Biochemist: The target is a DUF6894 domain-containing protein from Methylobacterium: MPRYHFHIIDGRTLLDPEGVELPDAAGARDEALRLVGEILRDPVQSVAFGSRWRLEATDSAGNLLLGLDLSLPVAAPAGG

The starting nanobody, numbered sequentially along its chain, is: QVQLQESGGGLVQAGGSLRLSCAAAGRTSSIIANGWFRQAPGKEREFVGTMNSGGDRTYYADSVKGRFIISRDNAKNTVYLQMNSLKPEDTAVYYCAAVARSSESSRFDRYWGQGTQVTVSS

The two are predicted to dock like this:
Amino acid sequence: MPRYHFHIIDGRTLLDPEGVELPDAAGARDEALRLVGEILRDPVQSVAFGSRWRLEATDSAGNLLLGLDLSLPVAAPAGG
Amino acid sequence: QVQLQESGGGLVQAGGSLRLSCAAAGRTSSIIANGWFRQAPGKEREFVGTMNSGGDRTYYADSVKGRFIISRDNAKNTVYLQMNSLKPEDTAVYYCAAVARSSESSRFDRYWGQGTQVTVSS
């Protein structure tokens, strides 16, 4: 199976040097969405990456297959 | 495969200070962020604060902001929680947490310590 990597960029790059074997690019897209969802649901992960960050899914040659840009308000909702 | 151990809890009067420690062992180089949580009797565990592994990004719950300070010593694989101006409502079991890159996936694993009791008397 092909190997894919999921890098996080928040002003610095948190590389995924190991990657994972997935059946195809559609599988890599699904994994990227799953990873973003896990980060957003975890307050330690989400605040650690800040209010603006990007996830990049690549193949083993470094070709970009999917980029997801996240822009999160710091104190939403700040109505309190 | 990260192990966390809290220490430094105890009994303190209101207005006092305590420093908690969280020592990490195992795959410590894979840690991307550390956090502190607390659980008072009869309440759900609540977020206190977090710091990324680089030490340059922090975030605190509103109830502790300005009173609690997270710091780290990466040479010792240890994260600290300096708690100042303590109040009786800060009484809880304090847990440290770490999030680390999984060795078997592109996801992150969450690890918890066993907790340390902090009791603030009036």

Structural biologist: All structures here are computed, so every effect on binding is a prediction rather than a measurement.

Biochemist: True or false: the nanobody's N52→E/D56→G variant and the starting design are predicted to bind about equally.

Structural biologist: False; the variant is predicted to bind worse and is dropped. Binder D56 forms a salt bridge with target R12, while binder N52 grazes target R12 and A48. The variant has no reliable pose. Losing the bridge is a plausible cause, but the two substitutions can't be separated.

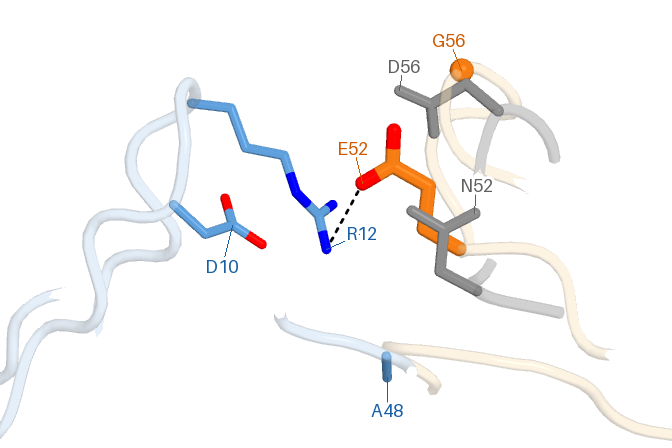
N52→E/D56→G near target D10, R12 and A48, with old side chains gray, new ones orange and target residues blue. Here and below, any dashes link polar atoms that lie close in one sampled model; the text goes by what most predictions agree on, which may be fewer bonds.

Biochemist: S105→V: good idea or bad idea for binding?

Structural biologist: Bad idea; predicted binding drops, so the starting design stays. Binder S105, in CDR3, only brushes target V20, yet with valine the complex has no dependable pose. That faint contact doesn't explain the loss.

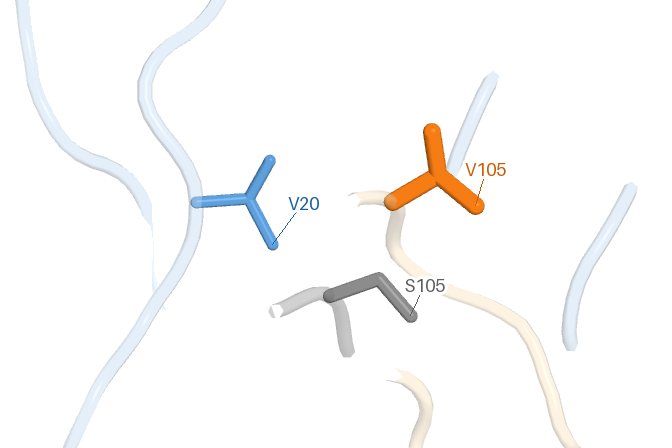
S105→V beside target V20.

Biochemist: What is the expected affinity change for G54→A?

Structural biologist: An increase, making this the running best. The CDR2 glycine has no steady contact, whereas alanine lightly touches target R12. Elsewhere, binder S106 switches its hydrogen bond from target E31 to D16. The methyl group may help by restricting a flexible loop.

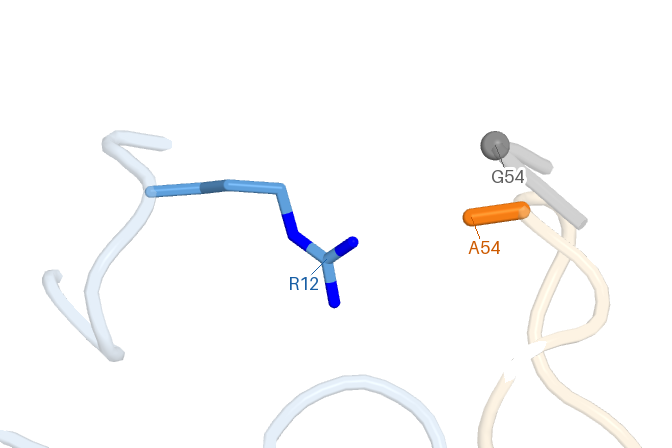
G54→A beside target R12.

Biochemist: Is the effect of G35→L/S106→H on affinity positive, negative, or null?

Structural biologist: Positive in the prediction, and both are carried forward. In CDR1, leucine packs against target V44, which glycine hardly reaches. In CDR3, histidine keeps serine's contact with target F6, adds packing with D16, V20 and E31, and hydrogen-bonds to E31. Both larger side chains seem to fill unused space, but the pose also shifts, and neither earns the credit alone.

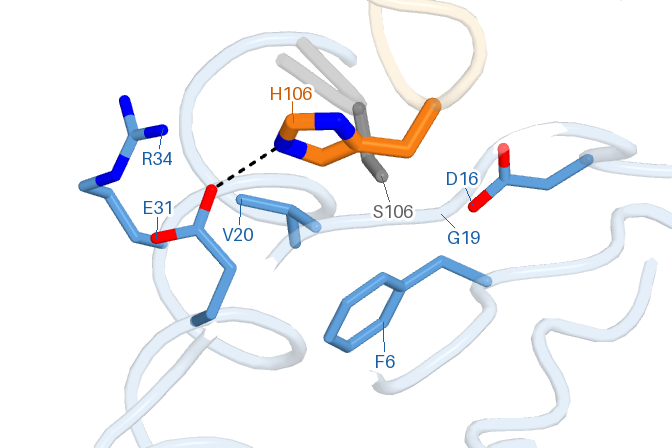
S106→H among target F6, D16, V20 and E31.

Biochemist: True or false: S105→E leaves predicted binding about level with the running best.

Structural biologist: False; it is predicted to bind worse, so serine stays. In the current pose, binder S105 hydrogen-bonds to target D16 and the backbone of E18 and G19. Glutamate holds no steady contact, probably because its negative charge suits this acidic loop poorly. The salt bridge from binder R107 to target E38 also goes.

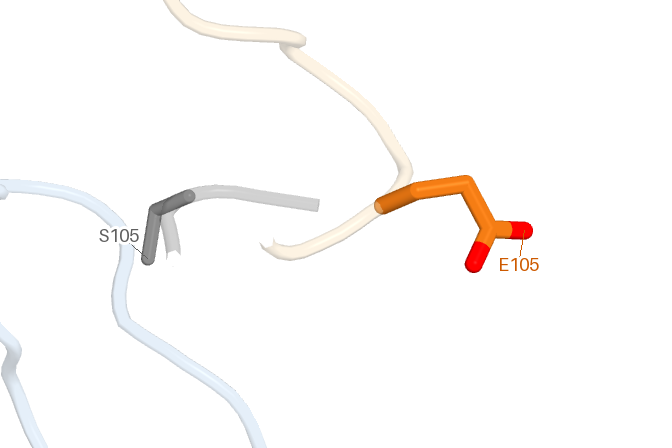
S105→E, with the old binder laid onto the new pose and no target residue close enough to draw.

Biochemist: Is Y59→F a good or bad idea for binding?

Structural biologist: Good idea; predicted affinity rises, and it is kept. The CDR2 tyrosine only skims target A75 and A76, while phenylalanine packs against target V47, V74 and A76. Shedding the hydroxyl probably lets the ring settle onto this nonpolar patch.

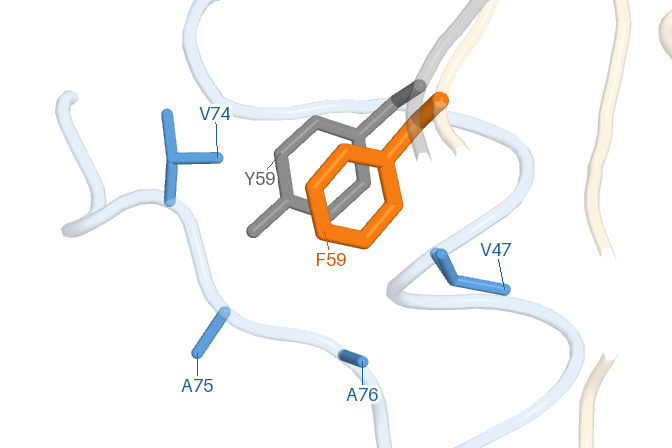
Y59→F with target V47, V74, A75 and A76.

Biochemist: What affinity change is expected for L35→G/R57→N?

Structural biologist: A decrease, so neither is kept. Glycine gives up the leucine's packing on target V44. In CDR2, asparagine trades arginine's faint contact with target D10 for a hydrogen bond to the backbone of target V47, and the pose shifts. The lost hydrophobic contact may outweigh the new bond, though either substitution could be responsible.

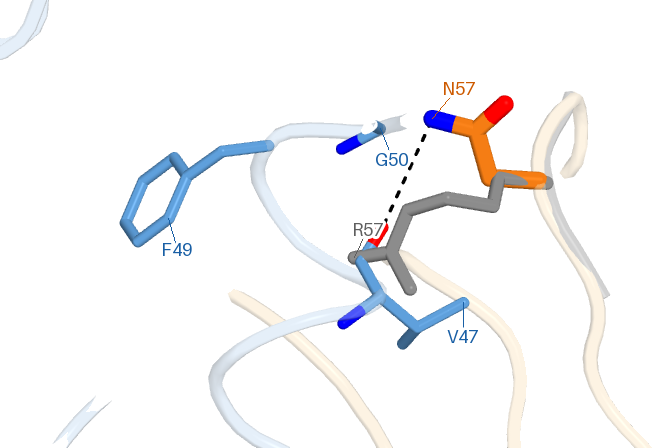
R57→N near target V47, F49 and G50, with the old binder laid onto the new pose.

Biochemist: Is V99→L/F108→H positive, negative, or null for affinity?

Structural biologist: Negative, as modelled, and the running best stands. Both sit in CDR3. Binder F108 lies against target I8, L35, I39 and F49; histidine retains only I39 of these and hydrogen-bonds to target Q45. Leucine at 99 keeps target Q45 and exchanges A48 for F49. I suspect the polar histidine suits the hydrophobic patch poorly, but this pair doesn't isolate it.

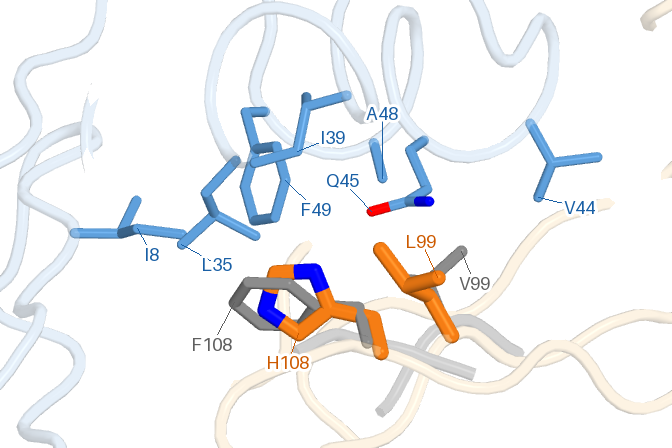
V99→L/F108→H with target I8, L35, I39, Q45 and F49.

Biochemist: True or false: A33→Y/H106→P and the running best should bind about equally.

Structural biologist: False; the variant is predicted to bind better and becomes the running best. In CDR1, alanine touches only target A48, while tyrosine spans target D10, L14, A48 and F49 and hydrogen-bonds to D10. Proline preserves histidine's packing on target F6, V20 and E31 without the hydrogen bond to E31. Binder N52 also gains a hydrogen bond to target D10. Either substitution, or both, could drive the gain.

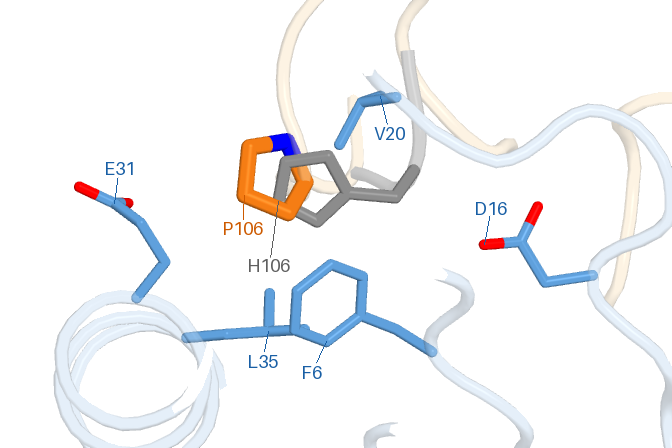
H106→P against target F6, V20 and E31.

Biochemist: And the reversal, P106→H: good idea or bad?

Structural biologist: Bad idea; computed binding drops, so proline stays. Histidine packs on the same residues and recovers its hydrogen bond to target E31, but binder F108 loses a backbone hydrogen bond with target Q45. Proline therefore helps in its own right here, perhaps by holding CDR3 in a suitable shape.

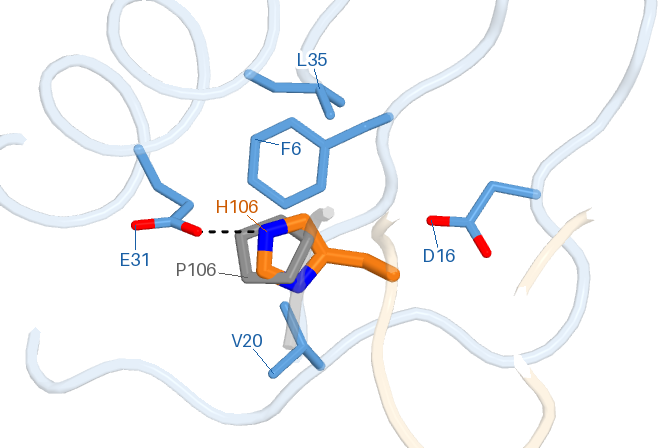
P106→H against target F6, V20 and E31.

Biochemist: How is affinity expected to change with S105→T?

Structural biologist: It is predicted to increase, and threonine is kept. In this pose both residues merely brush target V20, so the contacts don't explain the gain. Since similarly shaped valine fares worse, branching combined with a hydroxyl may matter, although that comparison comes from the starting design.

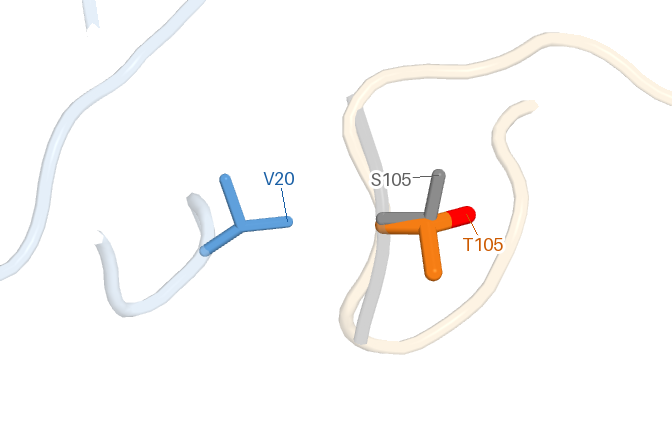
S105→T beside target V20.

Biochemist: Is the effect of Y33→F/T50→A positive, negative, or null?

Structural biologist: Strongly negative for predicted affinity, and both are discarded. Phenylalanine still meets target A48 and F49 but loses L14 and D10, including the hydrogen bond. In CDR2, alanine loses threonine's light touch on target V47 and A48, and the pose shifts. The tyrosine hydroxyl looks like an anchor, though T50→A may share the blame.

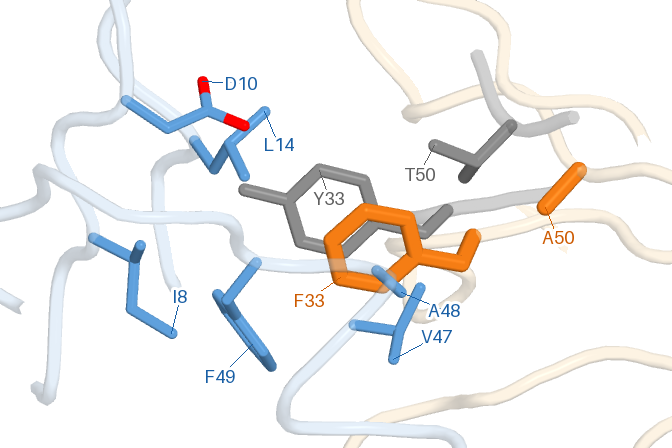
Y33→F/T50→A with target D10, L14, V47, A48 and F49.

Biochemist: True or false: L35→Q/V99→L roughly matches the running best in predicted binding.

Structural biologist: False; it is predicted to bind far worse and is dropped. In the running best, binder L35 rests on target V44 and A48, and binder V99 on target Q45. The variant has no trustworthy pose to inspect. Polar glutamine may be a poor partner for that nonpolar helix surface, but this pair alone can't establish it.

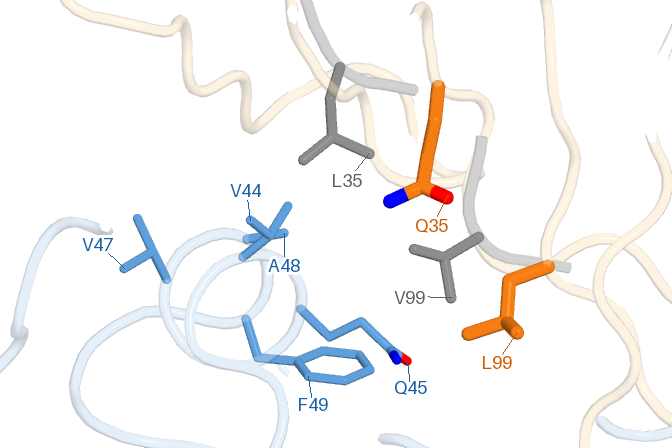
L35→Q/V99→L near target V44, Q45 and A48.

Biochemist: R27→Q/E104→M: good or bad for binding?

Structural biologist: Bad; expected binding falls, and neither is kept. Binder R27, in CDR1, forms a salt bridge with target E18 that neutral glutamine can't replace. Binder E104, in CDR3, grazes target R3 and V20, and methionine grazes only V20. Lost charge pairing is a reasonable guess at the cause.

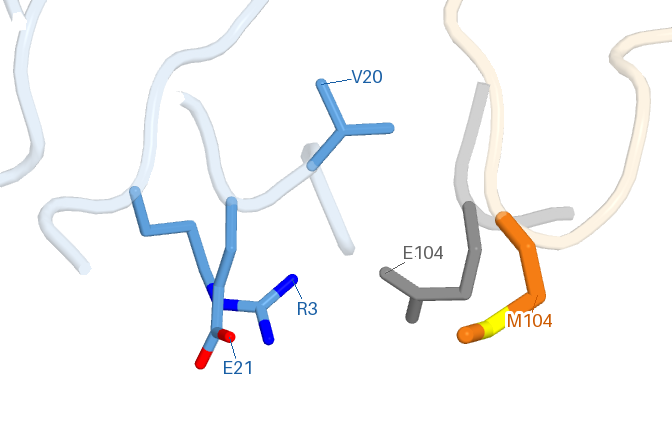
E104→M near target R3, V20 and E21.

Biochemist: What is the expected affinity change for R101→F/P106→M?

Structural biologist: A large decrease, so the running best stands. Binder R101, in CDR3, hydrogen-bonds to the backbone of target F6 and L14 and lies against D16, while binder P106 covers target F6, V20 and E31. The variant can't be placed with confidence. Phenylalanine's side chain can't donate those bonds and methionine lacks proline's rigidity, so either could contribute.

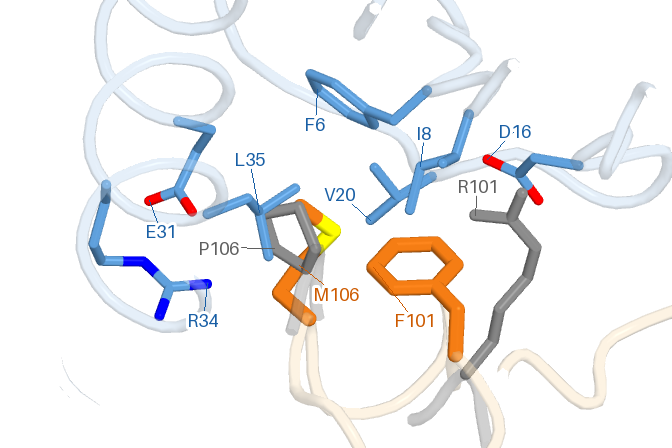
R101→F/P106→M among target F6, D16, V20 and E31.

Biochemist: Is T105→G/F108→Y positive, negative, or null for affinity?

Structural biologist: Negative by prediction, so both are dropped. Tyrosine keeps phenylalanine's packing on target I8, L35, I39 and F49 but loses the backbone hydrogen bond with target Q45. Glycine, like threonine, scarcely meets target V20. The cost could come from a hydroxyl in a hydrophobic patch, a looser loop, or both.

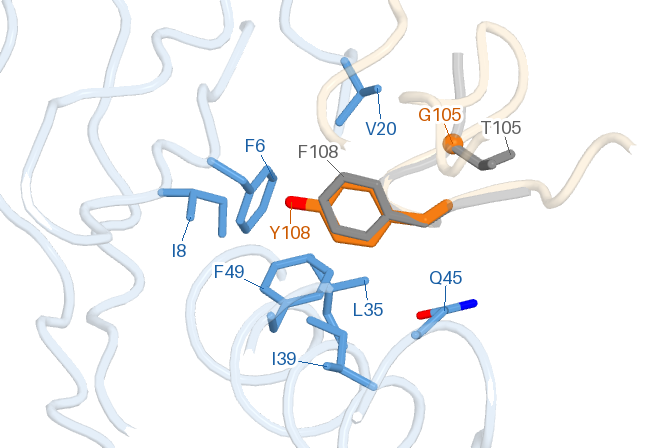
T105→G/F108→Y with target I8, V20, L35, I39, Q45 and F49.

Biochemist: True or false: V99→L alone and the running best are predicted to bind about equally.

Structural biologist: True, about equally in the prediction, and valine stays. Leucine keeps target Q45 and adds F49, while binder L35 loses target V44 and binder F108 loses its backbone hydrogen bond. This points to L35→Q as the damaging partner in its pair and, less directly because the background differs, to F108→H in the other.

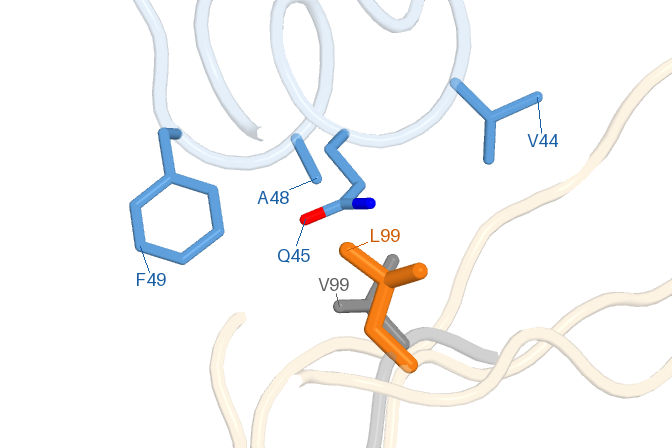
V99→L with target V44, Q45, A48 and F49.

Biochemist: Which design is best overall?

Structural biologist: The one carrying A33→Y/G35→L/G54→A/Y59→F/S105→T/S106→P. Its interface is modelled with confidence, and it is predicted to bind far better than the start: QVQLQESGGGLVQAGGSLRLSCAAAGRTSSIIYNLWFRQAPGKEREFVGTMNSAGDRTFYADSVKGRFIISRDNAKNTVYLQMNSLKPEDTAVYYCAAVARSSETPRFDRYWGQGTQVTVSS

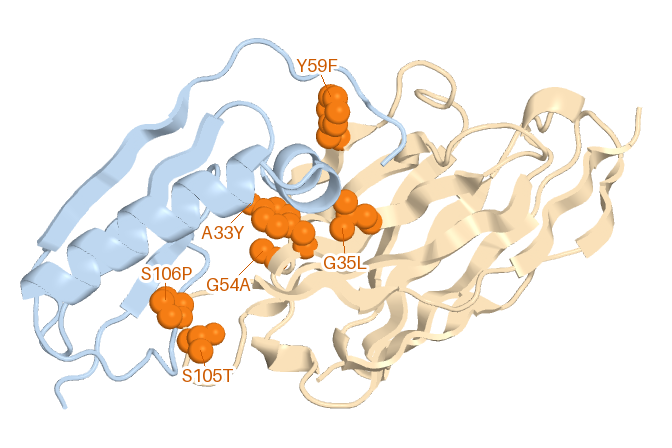
The final complex, with the target pale blue, the binder pale orange and side chains that differ from the start as orange spheres.

Biochemist: So what does this target want from a binder?

Structural biologist: The predictions favor a hydrophobic center. Binder F108 covers target I8, L35, I39 and F49, while binder L35 and the framework aromatics F37, F47 and W112 meet the target helix around V44 and V47. At binder position 33 they favor tyrosine, which both packs and hydrogen-bonds to target D10.

Around that center, they favor arginines facing the target's acidic residues: binder R27, R57, R107 and R110 pair with target E18, D10, E38 and D42, respectively. Binder R101 hydrogen-bonds to the target backbone, and binder D56 pairs with target R12. The binder's loops do better with alanine at 54, phenylalanine at 59, threonine at 105 and proline at 106, while 99 accepts valine or leucine.

The predictions argue against valine or glutamate at binder 105. With less certainty, since those substitutions come in pairs, they also argue against more polar rings at 108, glycine or glutamine at 35, removing the hydroxyl at 33, and giving up the charged side chains at 27, 56 or 101.